Substitutions in a minibinder against a DUF4303 protein

A tyrosine ends the chain of the target, a DUF4303 domain-containing protein from Flavobacteriaceae, and lay against the last strand of a 94-residue starting minibinder. All structures here were modeled, and every effect on binding is a prediction rather than a measurement.

Target sequence: MTESKSKFDTEKLTEFAISKITEFAKEHPNETFYGFSIDASLLCLNSEEEFQKTLKYYREKFGGYETEEQITDLRQNTGDWEYQGFAEFDKNSGFDMEEYNEHYHEDEQFQLTSDYAKSMDLVVENLKKSGVFDLLKKTDDFYANQVEHNY

Starting binder: MSNKDYYVRTENGKLITQEEIEEIVEKVLEENDLEKYIRRVKYLGPSDSAKIIIIGPKKDFPKELLKEIAEKIKEELEKLGVDTDKGFFIRFYR

Here is the predicted structure of the unmutated complex.
């Protein structure tokens, strides 16, 4: 094989994500979303409505969550999002899970400079350009990114 | 997309549900006096190559115990016949 084979097929990934976000938007017409993230192979969204439920639940269960820092940390952590993983990339959608797992979270530089990171950044940019997020009710400060995790 | 139908298949062909997996994880945490440091436990298993346990530790979780608790969770699942070496991941989201 004389050419590097793409482990993350951004065209296929973008097409898959557009399809899944479109389907999701139809299923959630009355929620207002503040963030989208690609988290590993997971597509993630969260709404203001679901964030407030989570915040209320955590305040009741653990106490705290009253400072701006604590609230922002909770708001932006995809692991606390109701719709974390509402869809997932796989081999058929162009995501090489074995390549991701080989380098997953163990190498901070890989998360910033890898073929994975570059590909997910491009997918996010392609999604923004597609207008697919316009199918959602969104906050004025809605954001879309790929997340970096530090364990 | 609904994640409520997630499960893992054991070597004997039994299905272990998302709720059962999450209960096992929570029990391991409780037995190790760590449940008070955990915000959330969630299992996502959309495919045989992506069986993912997500654990949300609070910032004051003893970081030195992350690897140990992950191994204990894997041990409990392996007792039930779950193959934790293939497409299986435990992720900590602080």
């Amino acid at each position: 094989m004389t050419e590097s084979k793409s482990k993350f097929d951004t065209e296929k990934l973008t097409e898959f994500a557009i399809s899944k976000i479109t389907e999701f938007a139809k299923e959630h017409p009355n929620e207002t979303f503040y963030g989208f993230s690609i988290d590993a192979s997971l597509l993630c969204l969260n709404s203001e409505e679901e964030f407030q439920k989570t915040l209320k639940y955590y305040r009741e269960k653990f106490g705290g969550y009253e400072t701006e820092e604590q609230i922002t940390d909770l708001r932006q952590n995809t692991g606390d999002w109701e719709y974390q993983g509402f869809a997932e990339f796989d081999k058929n959608s162009g995501f090489d899970m074995e390549e991701y797992n080989e380098h997953y979270h163990e190498d901070e530089q890989f998360q910033l400079t890898s073929d994975y990171a570059k590909s997910m950044d491009l997918v996010v940019e392609n999604l923004k350009k597609s207008g697919v997020f316009d199918l959602l009710k969104k906050t004025d400060d809605f954001y879309a990114n790929q997340v970096e995790h530090n364990y | 997309m609904s994640n409520k139908d997630y499960y893992v298949r054991t070597e004997n062909g039994k299905l272990i549900t998302q709720e059962e997996i999450e209960e096992i994880v929570e029990k391991v945490l409780e037995e190790n006096d760590l449940e008070k440091y955990i915000r959330r436990v969630k299992y996502l298993g959309p495919s045989d190559s992506a069986k993912i346990i997500i654990i949300g530790p609070k910032k004051d979780f003893p970081k030195e115990l992350l690897k140990e608790i992950a191994e204990k969770i894997k041990e409990e699942l392996e007792k039930l016949g779950v193959d934790t070496d293939k497409g299986f991941f435990i992720r900590f989201y602080r």

Each mutant was compared with the parent, the best design up to that point. Substitutions were always in the binder; three-letter names denote target residues unless assigned to the binder.

1. The first mutant changed lysine 42 to histidine, isoleucine 54 to leucine and arginine 91 to phenylalanine. The lysine had hydrogen-bonded to the Trp81 and Gln84 backbone; the others only grazed the target. The mutant came out behind in the prediction, with no reliable pose. Histidine may have been too short to reach that backbone.

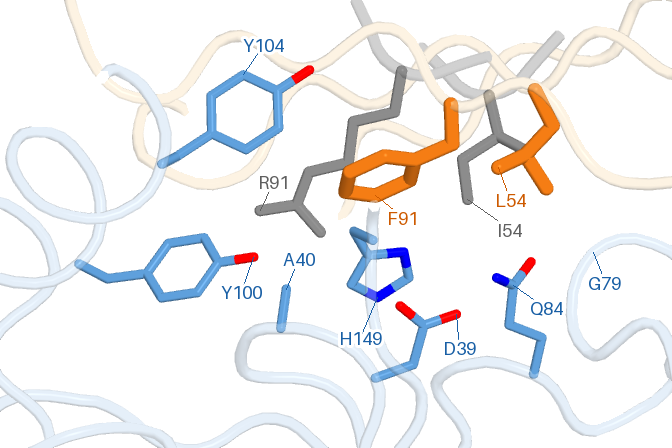
Arginine 91 to phenylalanine and isoleucine 54 to leucine near Asp39, Gln84 and Tyr100, with old side chains gray, new ones orange and target residues blue. Dashes in these pictures mark polar contacts in a single prediction; the text follows the consensus of the predictions, so the two can differ.

2. Three loop substitutions followed: leucine 44 to methionine, proline 46 to aspartate and lysine 59 to leucine. The originals had contacted Leu42, Glu88 and Asp73, respectively. Predicted affinity was essentially unchanged, and the parent stayed. Methionine kept Leu42 and added Gly85, while the other two lost contact, suggesting that their interactions were dispensable or compensated.

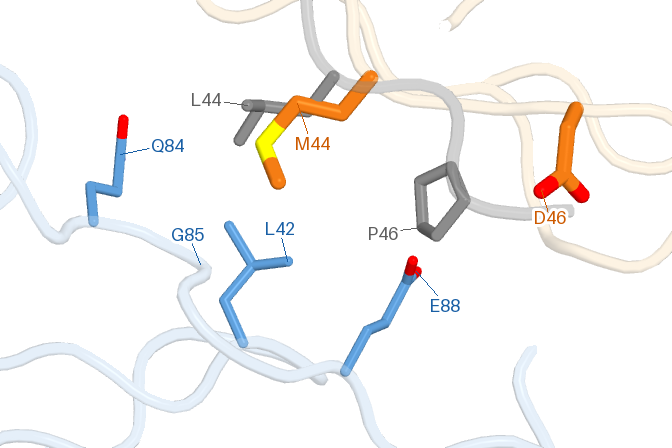
Leucine 44 to methionine and proline 46 to aspartate, with Leu42, Gly85 and Glu88.

3. This mutant took arginine 40 to threonine, lysine 59 to arginine and tyrosine 93 to histidine. These residues had bonded to the Asp80 and Trp81 backbone, Asp73 and Asp39, respectively. It was less likely to bind, by the model, and could not be placed confidently. The shorter side chains at 40 and 93 were plausible causes.

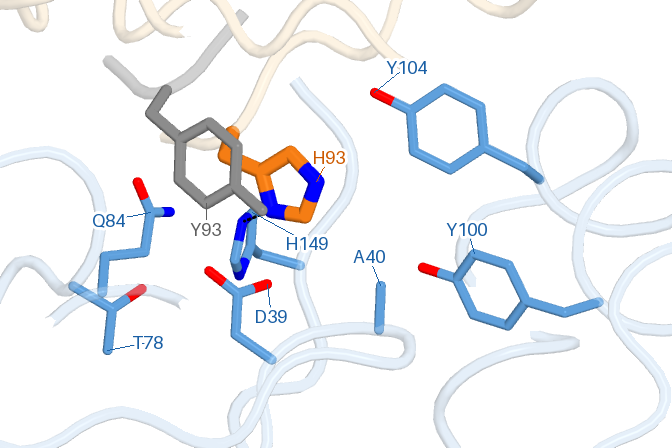
Tyrosine 93 to histidine, with Asp39, Gln84 and His149.

4. A single substitution, lysine 63 to tyrosine, altered a helix position without steady target contact. It was expected to reduce affinity. No dependable pose emerged, and the contacts offered no explanation.

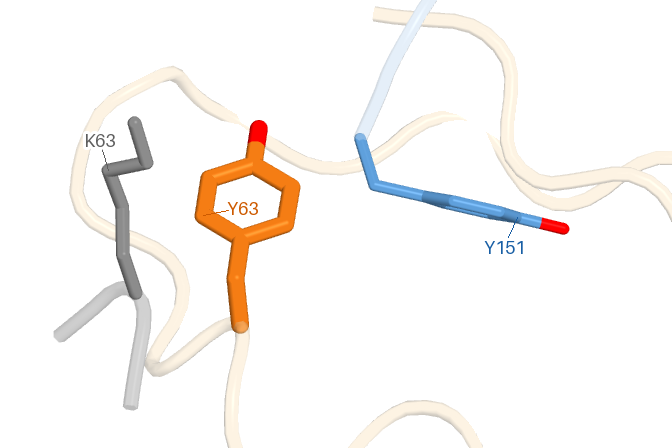
Lysine 63 to tyrosine near Tyr151.

5. Next came lysine 42 to leucine, leucine 44 to isoleucine and phenylalanine 92 to tryptophan, at positions contacting the Trp81 and Gln84 backbone, Leu42 and Tyr151, respectively. The prediction put this mutant behind, its placement uncertain. Leucine cannot donate lysine's side-chain hydrogen bonds, which may have contributed.

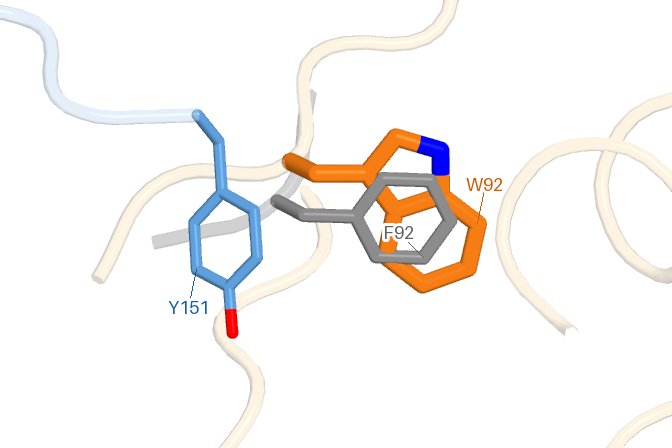
Phenylalanine 92 to tryptophan beside Tyr151.

6. Neither glycine 56 to valine nor leucine 80 to valine replaced a steady contact. The pair was expected to enhance affinity and became the parent. The binder's Val56 packed on Gly79, and its Arg39 gained contacts with Asp73 and Leu74. Valine suits a strand and probably filled space beside the target's glycine, although its effect was not isolated.

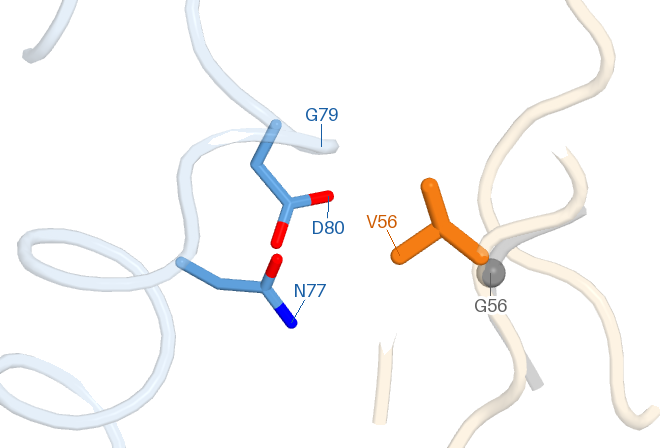
Glycine 56 to valine, with Asn77, Gly79 and Asp80.

7. This mutant combined proline 46 to isoleucine, proline 57 to alanine and leucine 66 to lysine. Position 46 had brushed Glu88, 57 had no steady partner, and 66 had packed on Tyr151. It came out ahead in the prediction and was carried forward. Isoleucine packed on Glu88, while lysine kept the Tyr151 packing and hydrogen-bonded to its backbone. A long, positively tipped side chain plausibly suited the chain terminus.

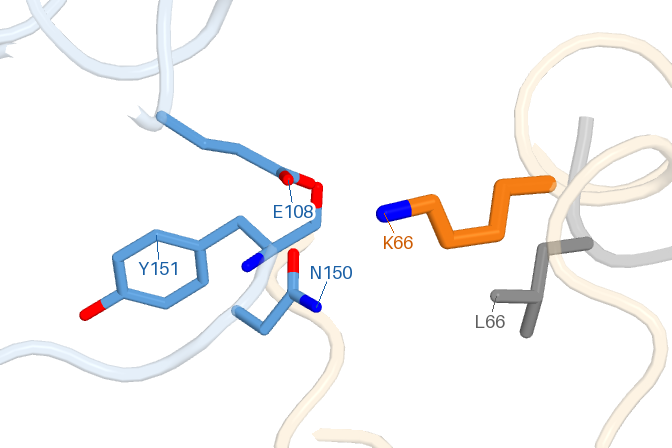
Leucine 66 to lysine, with Glu108, Asn150 and Tyr151.

8. The substitution of lysine 63 to tyrosine was repeated, the lysine now lightly touching Glu108 and Asn150. This time the mutant was more likely to bind, by the model, and became the parent. Tyrosine packed on Asn150 and hydrogen-bonded to its backbone. The contrast with mutant 4 suggested that intervening substitutions had brought this helix within useful reach.

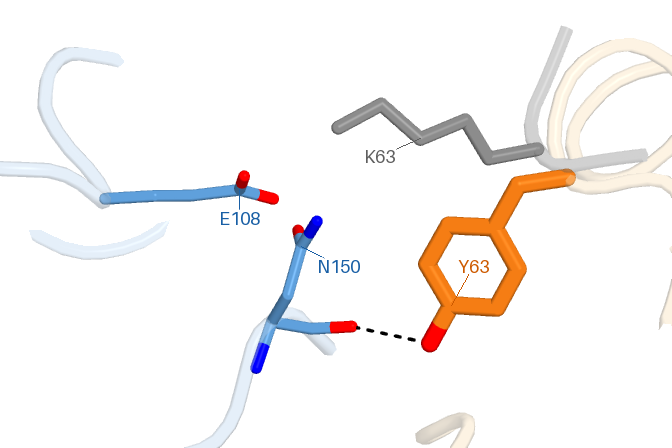
Lysine 63 to tyrosine, with Glu108 and Asn150.

9. The substitutions isoleucine 16 to leucine, leucine 34 to phenylalanine and glutamate 78 to lysine involved no steady target contacts. Together they were expected to enhance affinity and were retained. The new residues also stayed off the interface, but the binder's Tyr6 gained a hydrogen bond to the Gly85 backbone and its Arg39 one to Tyr65. The benefit was presumably indirect.

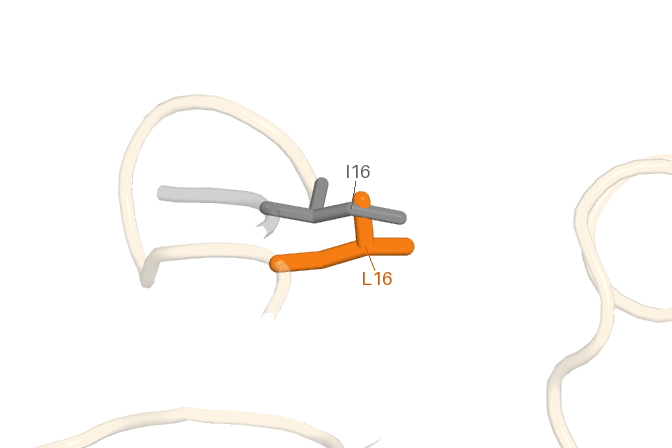
Isoleucine 16 to leucine, with no target residue close enough to draw.

10. This mutant changed lysine 4 to phenylalanine, alanine 57 to asparagine and tyrosine 93 to arginine. The lysine had contacted Gly85 and Ala87, the alanine nothing steadily, and the tyrosine Asp39, Gly79, Gln84, His149 and Tyr151. It fell far behind in the prediction. The pose shifted and phenylalanine lost contact. Arginine formed a salt bridge with Asp39 and retained His149, but apparently could not reproduce the ring's broad packing.

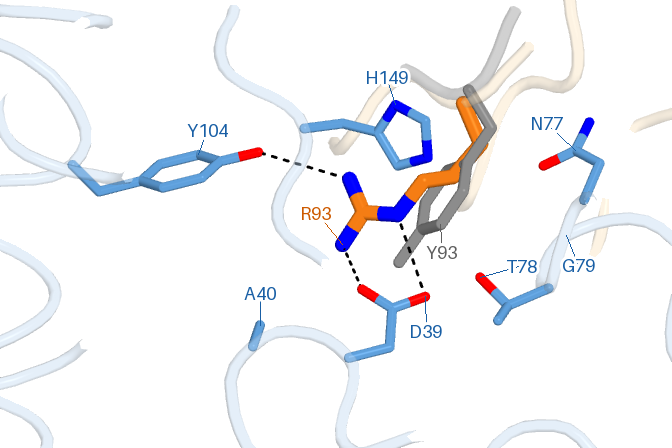
Tyrosine 93 to arginine, with Asp39, Gly79 and His149.

11. Here the substitutions were isoleucine 54 to threonine, tyrosine 63 to leucine and lysine 66 to tyrosine. Isoleucine had packed on Gln84, and the other two had hydrogen-bonded to Asn150. The combination was expected to reduce affinity sharply. Threonine scarcely reached Gln84, leucine lost contact, and tyrosine kept only the Tyr151 packing. Any of these losses could have contributed.

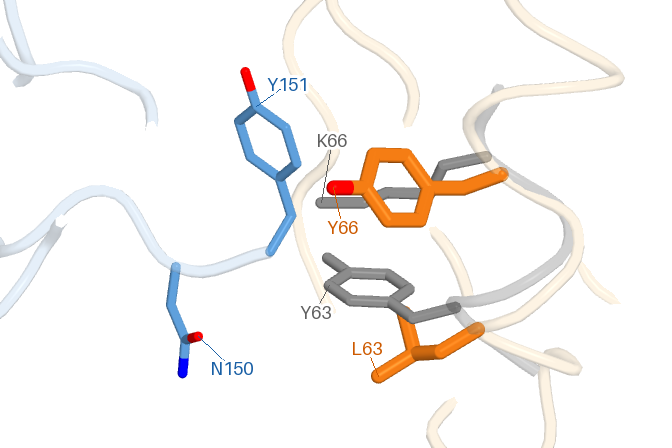
Lysine 66 to tyrosine and tyrosine 63 to leucine, with Asn150 and Tyr151.

12. The next mutant carried lysine 42 to proline, tyrosine 63 to histidine and phenylalanine 89 to valine. Lysine had bonded to Gly79, Trp81 and Gln84, tyrosine to Asn150, and phenylalanine had packed on Met97 and Asn101. Binding was much less likely, by the model, and no trustworthy pose was found. Proline removed lysine's amine and may also have distorted the strand.

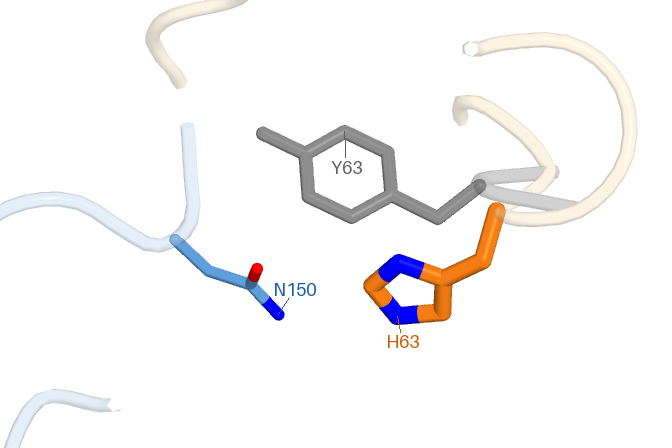
Tyrosine 63 to histidine near Asn150, with the mutant laid onto the parent's pose.

13. This mutant took tyrosine 6 to leucine, arginine 40 to glutamate and phenylalanine 89 to tyrosine. The originals had bonded to the Gly85 backbone, paired with Glu82, and packed on Met97 and Asn101, respectively. It came out far behind in the prediction. Leucine lost contact, while the new tyrosine added a hydrogen bond to Asn101. Glutamate turned to Tyr57, Tyr58 and Lys61, perhaps repelled by Glu82.

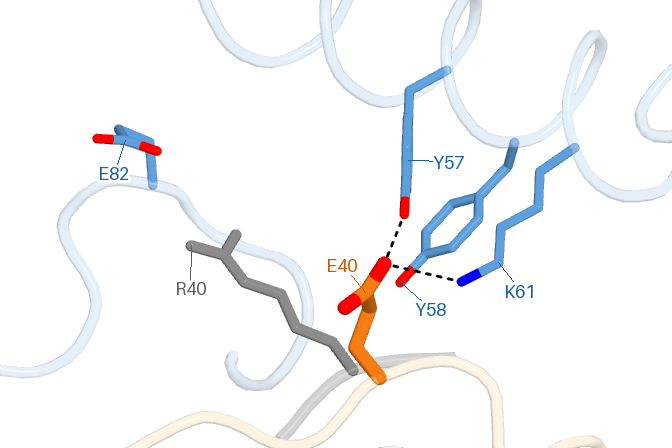
Arginine 40 to glutamate, with Tyr57, Tyr58, Lys61 and Glu82.

14. The pair leucine 44 to threonine and lysine 58 to tryptophan replaced residues packed on Gln84 and Phe62, respectively. It was expected to reduce affinity greatly. Tryptophan packed on Tyr58 and Phe62, but threonine left Gln84, and the binder's Phe92 lost its backbone bond with Tyr151. Added aromatic contact apparently could not offset losses elsewhere.

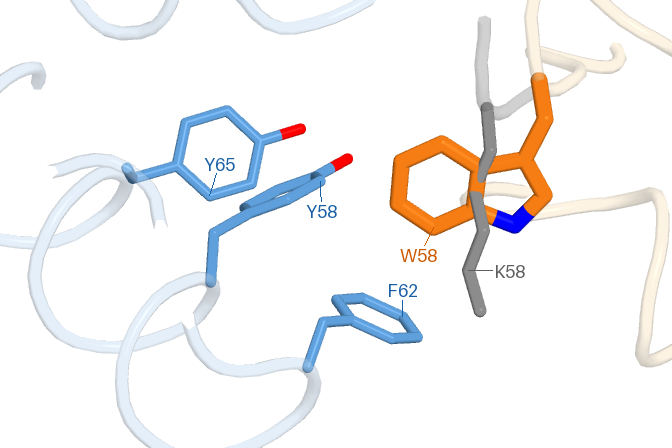
Lysine 58 to tryptophan, with Tyr58, Phe62 and Tyr65.

15. A lone substitution, arginine 39 to glutamine, replaced a residue that packed on Tyr58 and Phe62, hydrogen-bonded to Tyr65 and formed a salt bridge with Asp80. The model made this mutant far less likely to bind. Only the Tyr65 bond survived at this position, and the pose shifted. Glutamine probably lacked both the reach and the charge.

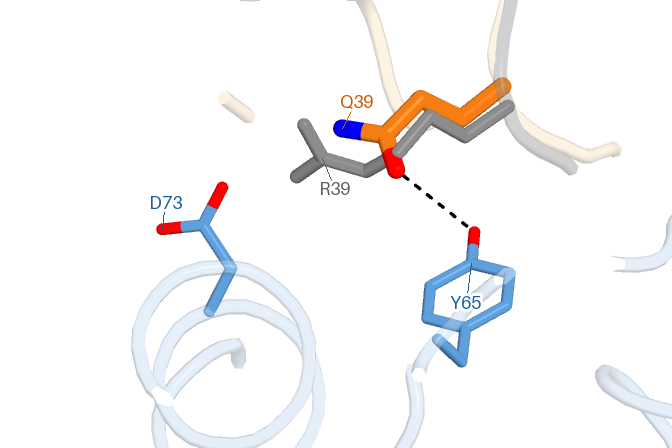
Arginine 39 to glutamine, with Tyr65 and Asp73 and the old binder laid onto the new pose.

16. This mutant paired arginine 39 to tyrosine, at the same site, with arginine 94 to glutamine, at a position just touching Asn77. The prediction placed it far behind. Tyrosine preserved the aromatic packing and Tyr65 bond but not the Asp80 salt bridge, while glutamine remained peripheral. Together with mutant 15, this suggested that position 39 needed its positive charge.

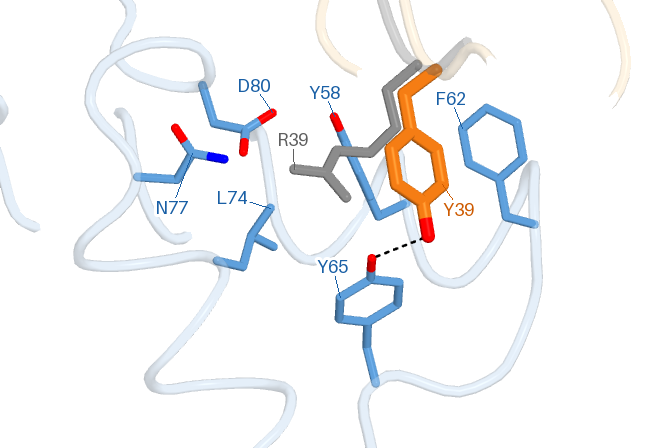
Arginine 39 to tyrosine, with Tyr58, Phe62, Tyr65 and Asp80.

17. The substitution of isoleucine 54 to threonine, at a residue packed on Gln84, was tested alone. It was expected to reduce affinity substantially. Threonine barely met Gln84, the binder's Arg40 left Glu82, and that arginine displaced the binder's Lys42 from the Gly79 and Trp81 backbone. Mutant 11 showed the same rearrangement, suggesting that isoleucine's nonpolar bulk held this network in place.

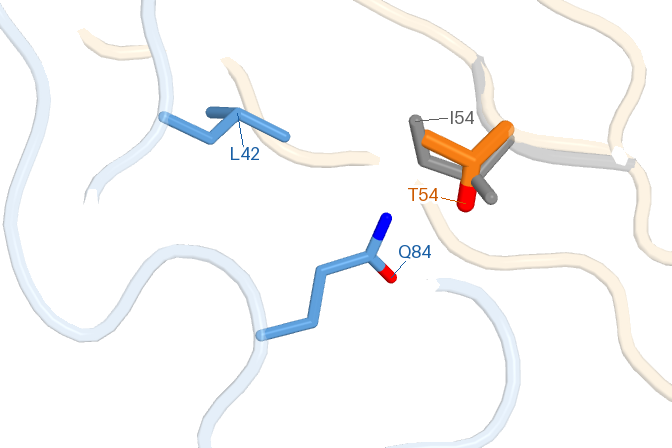
Isoleucine 54 to threonine, with Leu42 and Gln84.

The best design was mutant 9, which accumulated the substitutions of mutants 6 through 9. It came out far ahead of the starting binder in the prediction, with a confidently modeled interface.

Final binder: MSNKDYYVRTENGKLLTQEEIEEIVEKVLEENDFEKYIRRVKYLGISDSAKIIIIVAKKDFPYELKKEIAEKIKEELKKVGVDTDKGFFIRFYR

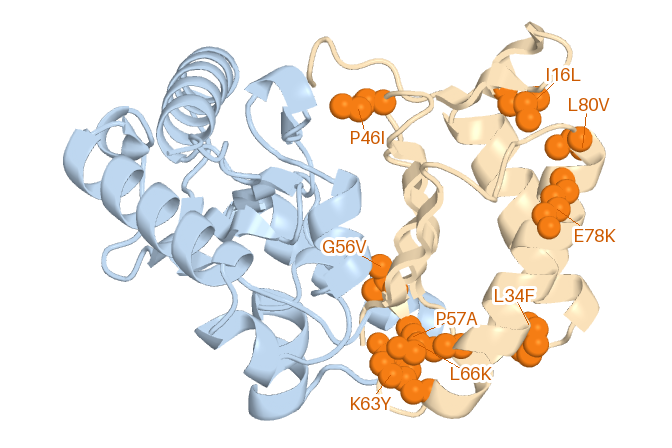
The final complex, with the target pale blue, the binder pale orange and side chains differing from the start as orange spheres.

Along the target loop from Gly79 to Gln84, the predictions favored binder arginines at 39 and 40 for Asp80 and Glu82, lysine at 42 for backbone hydrogen bonds, and nonpolar packing from 44, 54 and 56. At the target's terminus, they favored the binder's Phe92 and Tyr93, the latter also reaching Asp39, together with long hydrogen-bond donors at 63 and 66. Tyrosine at 63 helped only after other substitutions were in place.

Single substitutions argued most directly against a neutral residue at 39 and a small polar one at 54. Combined substitutions also cautioned against removing the binder's Lys42 or Tyr93, or reversing the charge at 40. New contacts did not rescue the predicted binding when these established interactions were lost.